User: The target is the putative bifunctional riboflavin kinase/FMN adenylyltransferase from Geobacillus thermodenitrificans.

Target sequence: MKVHEANQGLTLPGSVVAIGAFDGVHQGHQAVLRQAVERSRQLGVESVAYTIDPPPRCRFQGSRMLTTLQEKLDRFAVLGLNHAVVAHFDERYAARRVDAFIRELTALNPREVIVGQDFRFGRNREGDVALLRRHFPVRIVQTVCCADGQRISSTRIRELIERGEWEQSTVLLGWPLSS

Starting minibinder: GRKSRSEYLVEEGKEEMSKLRREYYALMLEALEKGMGNKEVMKVMNELRKVFRKISKSDDYEEIAELLEEARELLKELEELLQ

Predicted structure:
């Protein structure tokens, strides 16, 4: 897997791009990433994980990251991604217009863009799936739920870890706990 | 600017750590698929996690080399437990 900074201007002749913060690379994230790998193989193009570091909730709300960046990248590599594009998230990135993000994706020549159901982007979260679909073919991956019917989320996993519910947090995460 | 030899050795050691961590993650995906999450596996996982944390925080290439050997031994133990 090759790792790129978003500002380096990676250009590909074709791709399938999965987009998200992917904090922890939990089972819901894995559903998005695995589909990107599978679709890229079917289409004869390379798979890309476009990810944000640190996750916006960790930057603005002080939430603890479930993984370091390198741990997240290692998990992408095991899932079979060809590329990771890492966007550094700061106040400047958060103030960017949606068209700057669209231009970055356009350089990857995406045959498909794969996102989770609640995907948002751009300043004040004003970009959504409908806006993304105006520019690219978009595939939505359904929300993954645990056995009790609740959504798998980084927030819930952090809460379980904080309470010392290690076994349940590992089940939702689908990986060993981070270092 | 050109990195010093010490900086190259530390960087190389952390790249090796990432390779070992990918092996660890691949084993754990297999273990979860097979339902092999017993207490012995969990103990080795926790020890390995601590070793990777120590490598990540180190800037001493000799310490990193020793910790990498400890990680290799734990990975071998983990492989044996999953067989």
């Amino acid at each position: 897997m090759k790792v790129h900074e978003a500002n380096q201007g990676l250009t590909l002749p074709g791709s399938v791009v999965a987009i998200g913060a992917f904090d922890g690379v939990h089972q819901g994230h894995q559903a998005v990433l695995r589909q990107a790998v599978e679709r890229s193989r079917q289409l004869g193009v390379e798979s890309v994980a476009y990810t944000i570091d640190p996750p916006p909730r960790c930057r603005f709300q002080g939430s603890r990251m479930l993984t370091t960046l390198q741990e997240k990248l290692d998990r992408f590599a095991v899932l079979g991604l060809n590329h990771a594009v890492v966007a550094h998230f700061d106040e400047r990135y958060a103030a960017r217009r949606v068209d700057a993000f669209i231009r970055e994706l356009t350089a990857l020549n995406p045959r498909e863009v794969i996102v989770g159901q609640d995907f948002r982007f751009g300043r004040n979260r004003e970009g959504d799936v409908a806006l993304l679909r105006r520019h690219f073919p978009v595939r939505i991956v359904q929300t993954v739920c645990c056995a009790d019917g609740q959504r798998i989320s980084s927030t819930r996993i952090r809460e379980l870890i904080e309470r010392g519910e290690w076994e349940q947090s590992t089940v939702l995460l689908g990986w060993p706990l981070s270092s | 600017g050109r990195k010093s030899r010490s900086e190259y050795l530390v960087e190389e050691g952390k790249e090796e750590m990432s390779k070992l961590r990918r092996e660890y993650y691949a084993l754990m995906l297999e273990a979860l698929e097979k339902g092999m999450g017993n207490k012995e596996v969990m103990k080795v996982m926790n020890e390995l996690r601590k070793v990777f944390r120590k490598i990540s925080k180190s800037d001493d290439y000799e310490e990193i080399a020793e910790l990498l050997e400890e990680a290799r031994e734990l990975l071998k133990e983990l492989e044996e437990l999953l067989q």

Model: All structures and effects on binding here are a prediction model's presumably reasonable guesses, not measurements.

User: The first mutant has R2K, M28A and M45Y. The binder's Arg2 is in a loop with no steady target contact, while Met28 on helix 1 and Met45 on helix 2 rest against the target's Pro176. What happens?

Model: It is predicted to bind far better and becomes the parent sequence. Ala28 and Tyr45 both still touch that proline, and Lys2 stays free. Aromatic rings stack well on proline, and alanine may make room for the tyrosine, though no substitution is tested alone.

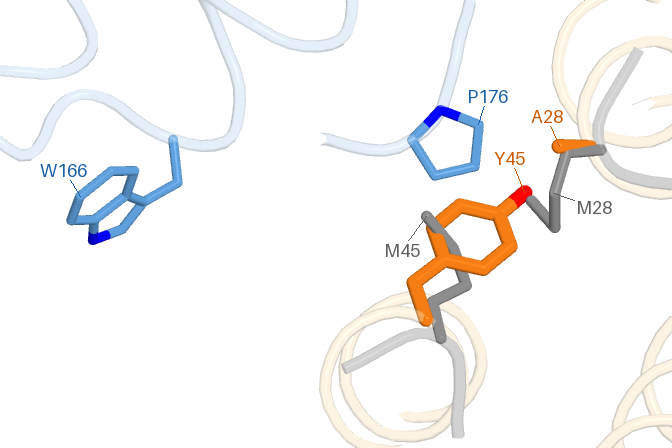
M45Y and M28A are shown with old side chains gray, new ones orange, and target Trp166 and Pro176 blue. In every panel, a dashed line is a polar contact in that particular model; the text counts only contacts that most of the models share.

User: What about S18K, R22K and L29E on helix 1? Ser18 hydrogen-bonds to target Gln70, Arg22 forms a salt bridge with target Asp74 and touches Ala77 and Val78, and Leu29 meets target Trp175.

Model: Predicted affinity is far lower, so the parent sequence stays. The mutant cannot be placed reliably. A charge replacing leucine at a hydrophobic contact is one plausible cause.

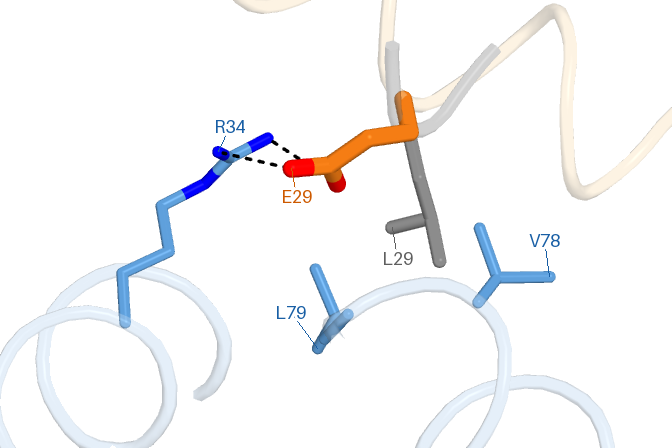
L29E is shown near target Arg34, Val78 and Leu79, with the old binder laid onto the new pose.

User: And Y24W with L29F? On helix 1, Tyr24 lies against target Pro176 and Leu29 against target Trp175.

Model: This is expected to be a much weaker binder and is dropped. Its position is uncertain, so contacts offer no explanation. Phenylalanine may fit poorly in the leucine's space, but the two effects cannot be separated.

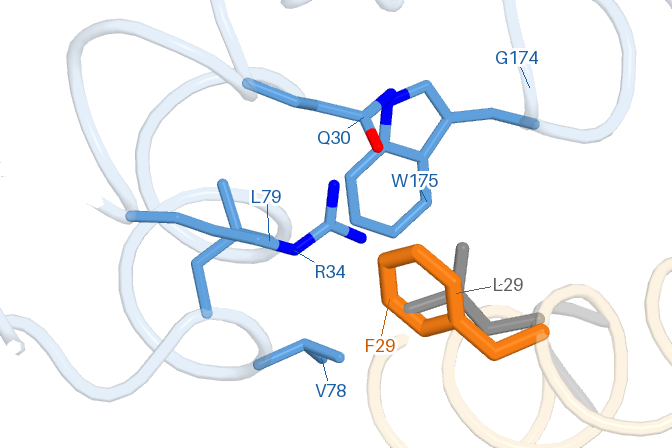
L29F appears among target residues including Val78, Leu79 and Trp175.

User: Next are A26F, A28E and R49H. Ala26 grazes target Val78, Ala28 touches target Pro176, and Arg49 on helix 2 lies along the target's Leu177, Ser178 and Ser179.

Model: The mutant is far inferior by the score and is set aside. No dependable pose emerges. Charge beside the proline, bulk at position 26 or a shorter reach at 49 could each contribute.

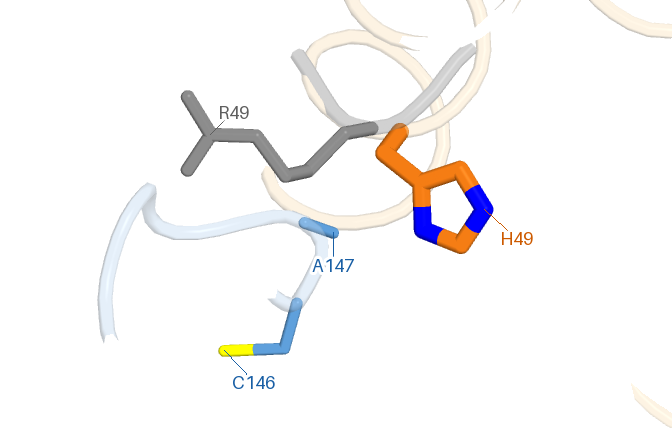
R49H is shown near target Cys146 and Ala147, with the old binder overlaid on the new pose.

User: How do Y24W, A26F and R53P fare? Tyr24 touches target Pro176, Ala26 brushes target Val78, and Arg53 on helix 2 meets target Ser179.

Model: Binding is predicted to be far worse, and none is kept. The new contacts are uncertain. Proline can break a helix, and A26F has now appeared in two poor mutants, so both are suspects.

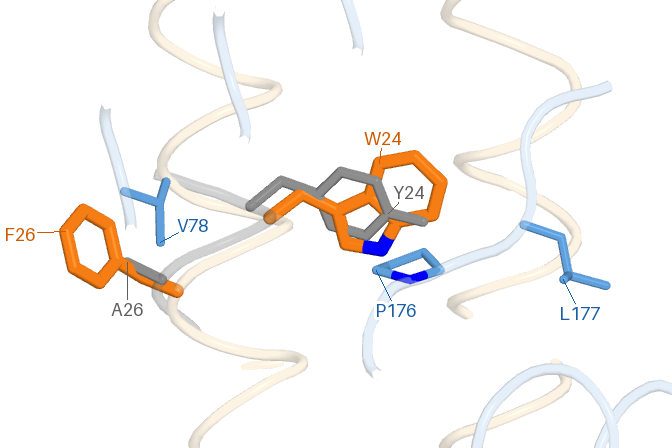
Y24W and A26F are drawn with target Val78, Pro176 and Leu177.

User: Consider R21K, Y24L and Y25E on helix 1. Arg21 touches target Glu71 and pairs with Asp74, and Tyr24 meets target Pro176. Tyr25 sits among the target's Asp74, Arg75, Trp175 and Pro176, hydrogen-bonding to Arg75.

Model: Predicted affinity falls sharply, and the parent sequence stands. There is no trustworthy pose. Y25E plausibly hurts by removing a ring that spans a target helix and loop, while putting negative charge near the target's Asp74.

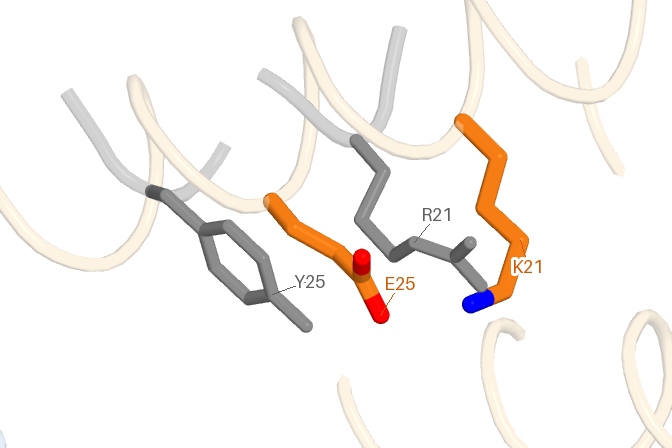
Y25E and R21K are shown with the old binder superimposed on the new pose.

User: What of R21G with R49N? Arg21 makes the salt bridge to target Asp74, and Arg49 follows the target's tail from Leu177 to Ser179.

Model: The pair is predicted to bind much worse and is discarded. No clear binding mode remains. Neither replacement has arginine's reach or charge, and glycine may also loosen helix 1.

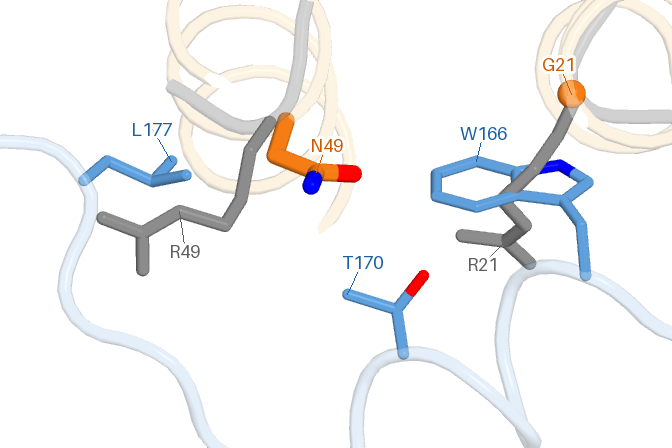
R49N and R21G appear with target Trp166, Thr170 and Leu177, the old binder laid onto the new pose.

User: On helix 2, what do Y45L and R53H do? Tyr45 contacts target Pro176, and Arg53 contacts target Ser179.

Model: The result is inferior by the score and is not kept. Leu45 has no steady contact, and His53 only skims the serine. The binder's Tyr25 loses its hydrogen bond, while Arg49 leaves target Leu177 and Ser178 and bonds to the Ser179 backbone. Losing the ring against the proline is a likely contributor.

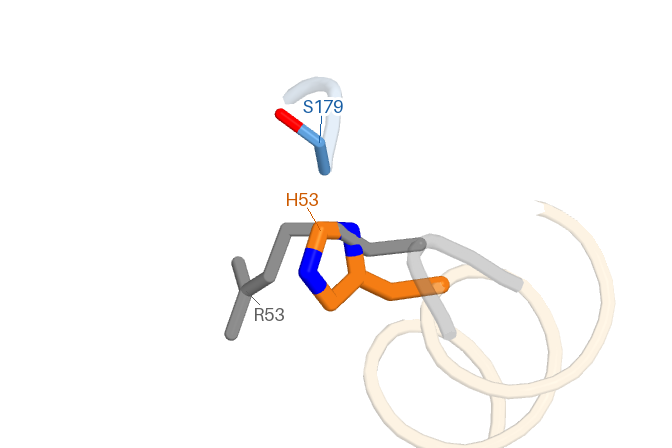
R53H is shown beside target Ser179.

User: Another mutant combines Y25Q, L29F and R49I. Tyr25 spans the target's Asp74, Arg75, Trp175 and Pro176, Leu29 touches target Trp175, and Arg49 lines the target's tail.

Model: A far weaker binder is expected, so the parent sequence is unchanged. Its placement is unreliable. Glutamine probably cannot replace the tyrosine's broad face, although the other substitutions may share the blame.

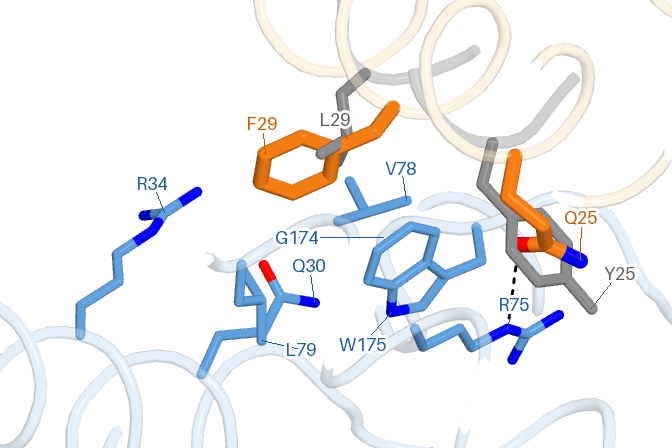
Y25Q and L29F are drawn with target residues including Arg75, Val78 and Trp175.

User: What about S18G alone? Ser18 hydrogen-bonds to target Gln70.

Model: Predicted affinity is about the same, and serine stays. Gly18 brushes target Asp74. The binder's Tyr25 and Leu29 pick up target Val78, Leu32 reaches target Gln27, and Arg22 leaves target Ala77. The serine's bond seems dispensable, or these shifts offset its loss.

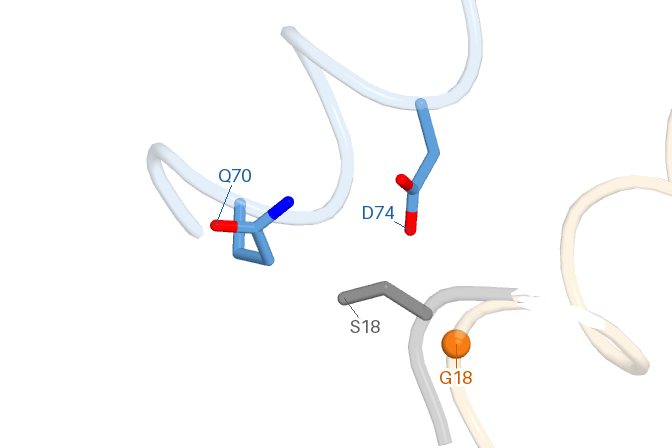
S18G is shown with target Gln70 and Asp74.

User: How does R21K with Y45A fare? Arg21 touches target Glu71 and pairs with target Asp74, while Tyr45 rests on target Pro176.

Model: Predicted affinity is much lower, and neither substitution is kept. The pose is too uncertain to read contacts from. Lysine keeps the charge but may not match arginine's hydrogen bonding, and alanine removes the ring against the proline, so either could be responsible.

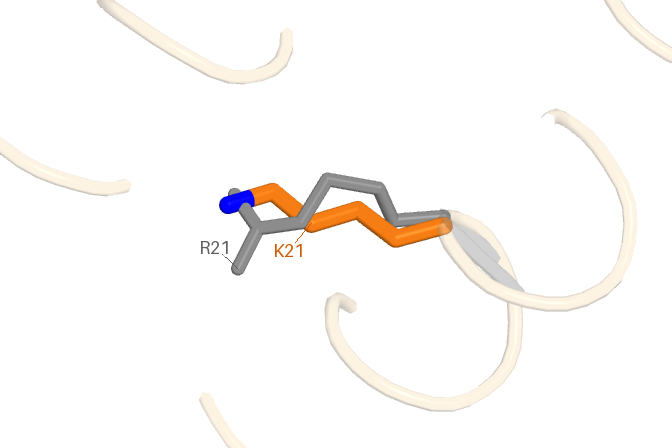
R21K is shown with the old binder overlaid on the new pose.

User: And L32R? Leu32 on helix 1 rests against target Gly174.

Model: This mutant is predicted to bind better and becomes the parent sequence. Arg32 touches the target's Gln27 and Gly174 and hydrogen-bonds to its Gln30 and the Gly174 backbone. The binder's Glu33 gains a salt bridge with target Arg34, and Tyr25 trades target Pro176 for Val78. A long hydrogen-bond donor apparently suits this polar patch, despite the like charge of target Arg34 nearby.

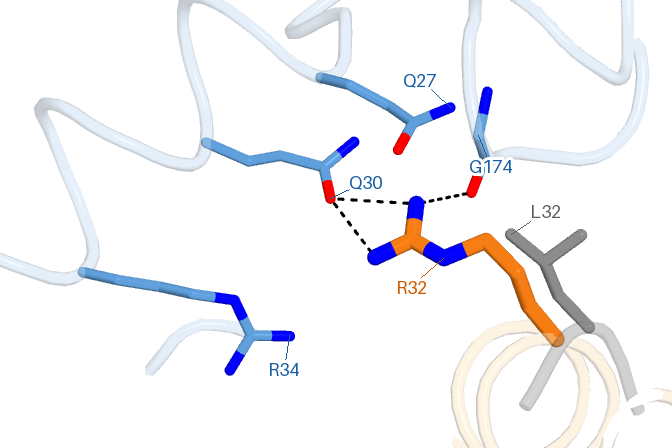
L32R appears with target Gln27, Gln30, Arg34 and Gly174.

User: What does Y25N do? Tyr25 now touches the target's Asp74, Arg75, Val78 and Trp175.

Model: It is far inferior by the score, so tyrosine stays. This substitution alone leaves the binder without a convincing pose, suggesting that the large ring is an anchor that a small amide cannot replace.

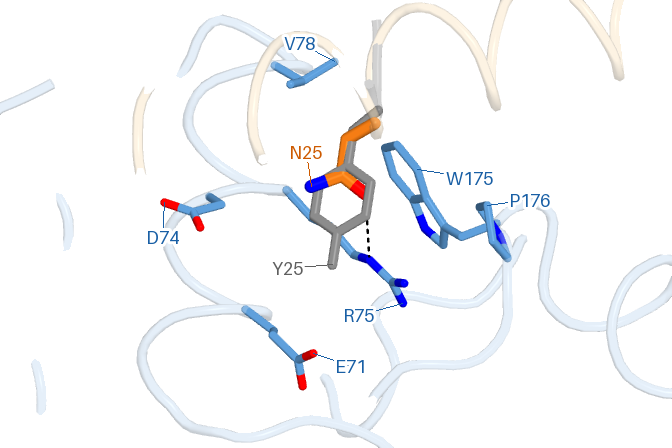
Y25N is shown among target residues including Asp74, Arg75, Val78 and Trp175.

User: How about R53Q, where Arg53 touches target Ser179?

Model: Predicted binding is essentially unchanged, and the substitution is not adopted. Gln53 keeps the contact and hydrogen-bonds to that serine's backbone, but the binder's Tyr25, Leu29 and Arg49 lose target Val78, Trp175 and Ser178, respectively. Position 53 does not appear to need a charge.

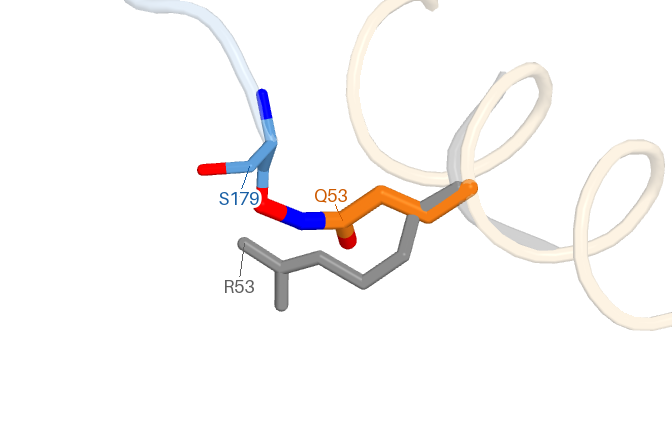
R53Q is drawn next to target Ser179.

User: Take S4A, E33D and Y45F. Ser4 is in a loop without steady contact, Glu33 on helix 1 pairs with target Arg34, and Tyr45 lies on target Pro176.

Model: The mutant is about level by the score, so the parent sequence stays. Ala4 remains free, the shorter Asp33 loses the salt bridge, and Phe45 keeps the proline contact. With neighboring contacts also shifting, a cautious reading is that the ring at 45 matters more than its hydroxyl.

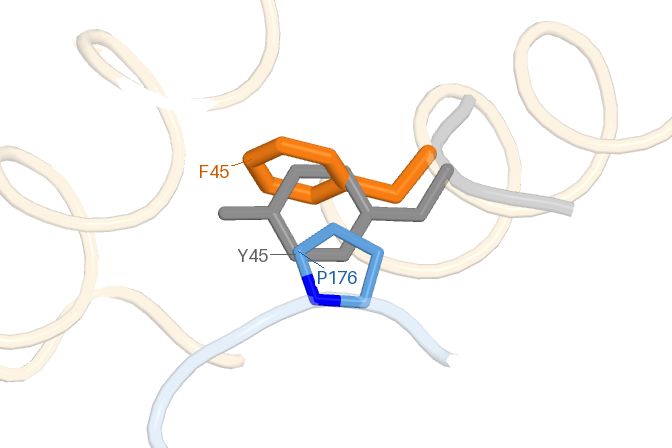
Y45F is shown with target Pro176.

User: What happens with Y24W, E47K and E66K? Tyr24 touches target Pro176, while Glu47 on helix 2 and Glu66 on helix 3 have no lasting target contact.

Model: Predicted affinity is higher, and all three enter the parent sequence. Trp24 stays on the proline, which the binder's Tyr25 also regains, and neither lysine engages the target. The wider ring may cover the proline better, though altered charge could contribute. The earlier poor mutants containing Y24W probably suffered from their accompanying substitutions.

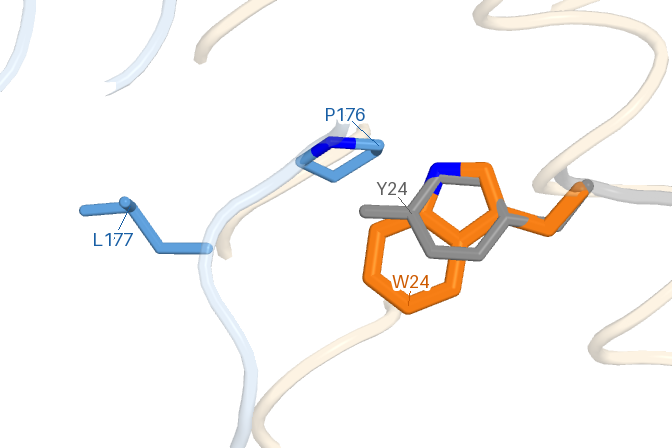
Y24W is shown with target Pro176 and Leu177.

User: Next come S18K, R22V and M42Q. Ser18 grazes target Gln70 and Asp74, Arg22 pairs with target Asp74 and touches Ala77 and Val78, and Met42 on helix 2 meets target Thr170.

Model: It is expected to be a much weaker binder and is dropped. Lys18 touches target Gln70, and Gln42 hydrogen-bonds to target Thr170. Val22 still meets target Asp74 and Val78 but cannot form the salt bridge, a loss that may outweigh the new contacts.

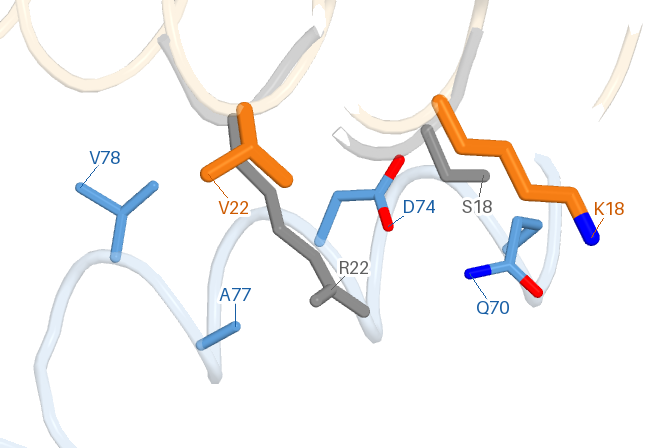
R22V and S18K appear with target Gln70, Asp74, Ala77 and Val78.

User: And G37I with D59N? Gly37 and Asp59 are in binder loops, neither steadily touching the target.

Model: This mutant is superior by the score and becomes the parent sequence. Ile37 reaches target Thr170 and Val171, while Asn59 stays free. The binder's Met42 gains target Trp166 and Tyr45 gains target Thr170, though Arg32 loses its backbone hydrogen bond. Added hydrophobic contact is a likely reason, but G37I is not tested alone.

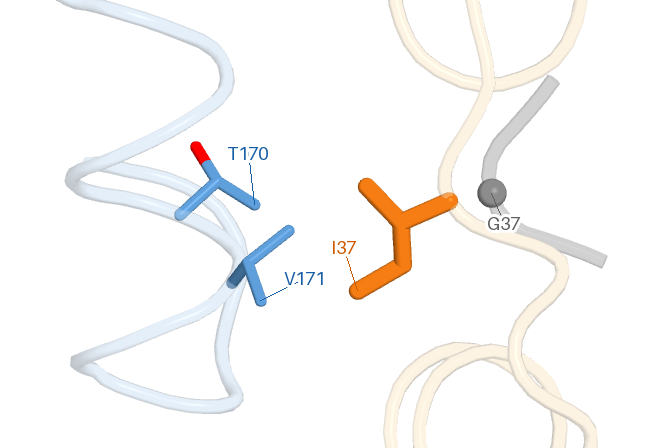
G37I is shown beside target Thr170 and Val171.

User: What does R21Q do? Arg21 touches target Glu71 and forms a salt bridge with target Asp74.

Model: Predicted affinity is far lower, so arginine stays. Gln21 hydrogen-bonds to target Glu71, but the salt bridge disappears. The binder's Arg22 leaves target Val78, and Tyr25 loses target Pro176 and its bond to target Arg75. Arginine probably holds helix 1 in place against this acidic patch.

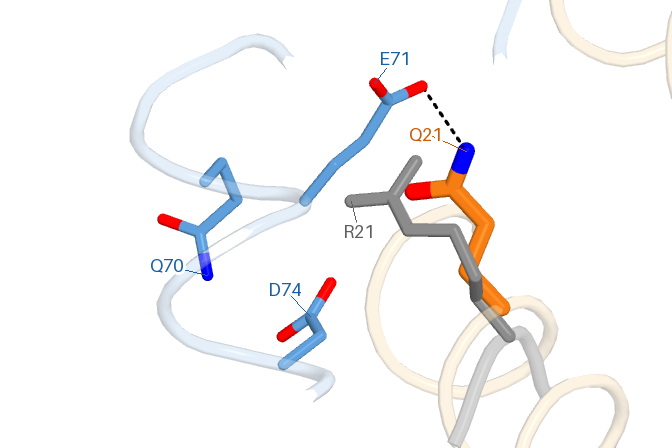
R21Q is drawn with target Gln70, Glu71 and Asp74.

User: Which design is best overall, and what does this target want from a binder?

Model: The best carries R2K, Y24W, M28A, L32R, G37I, M45Y, E47K, D59N and E66K, and is predicted to bind far better than the start, with a confidently modelled interface.

Its sequence is: GKKSRSEYLVEEGKEEMSKLRREWYALALEAREKGMINKEVMKVYNKLRKVFRKISKSNDYEEIAKLLEEARELLKELEELLQ

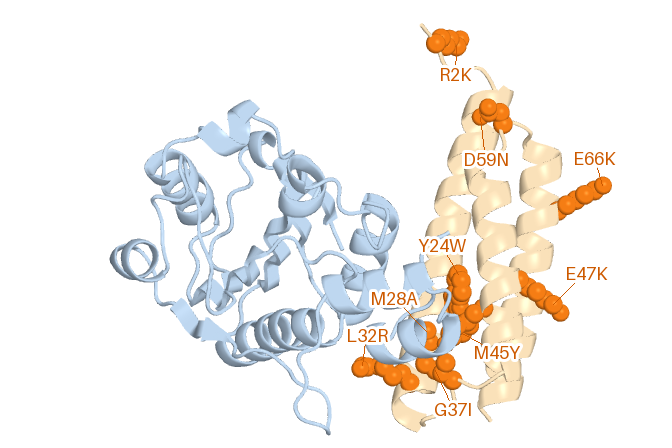
The whole final complex is shown with the target pale blue, the binder pale orange, and side chains that differ from the start as orange spheres.

The predictions most clearly favor Arg21 against the target's acidic Glu71 and Asp74, and Tyr25 between the target's Arg75 and Trp175. Mutants with several substitutions also support Arg22 against target Asp74, aromatic rings at binder positions 24 and 45 with a small Ala28 around target Pro176, and Leu29 against target Trp175. At the edges, they favor Arg32 bonding to target Gln30, and probably a hydrophobic Ile37 by target Thr170 and Val171 and a long Arg49 along the target's tail.

Glycine at binder position 18, phenylalanine at 45 and glutamine at 53 appear tolerated. The predictions argue against removing the charge at 21 or the ring at 25 and, less certainly, against acids at 28 or 29, phenylalanine at 26 or 29, nonaromatic residues at 45, and proline within helix 2.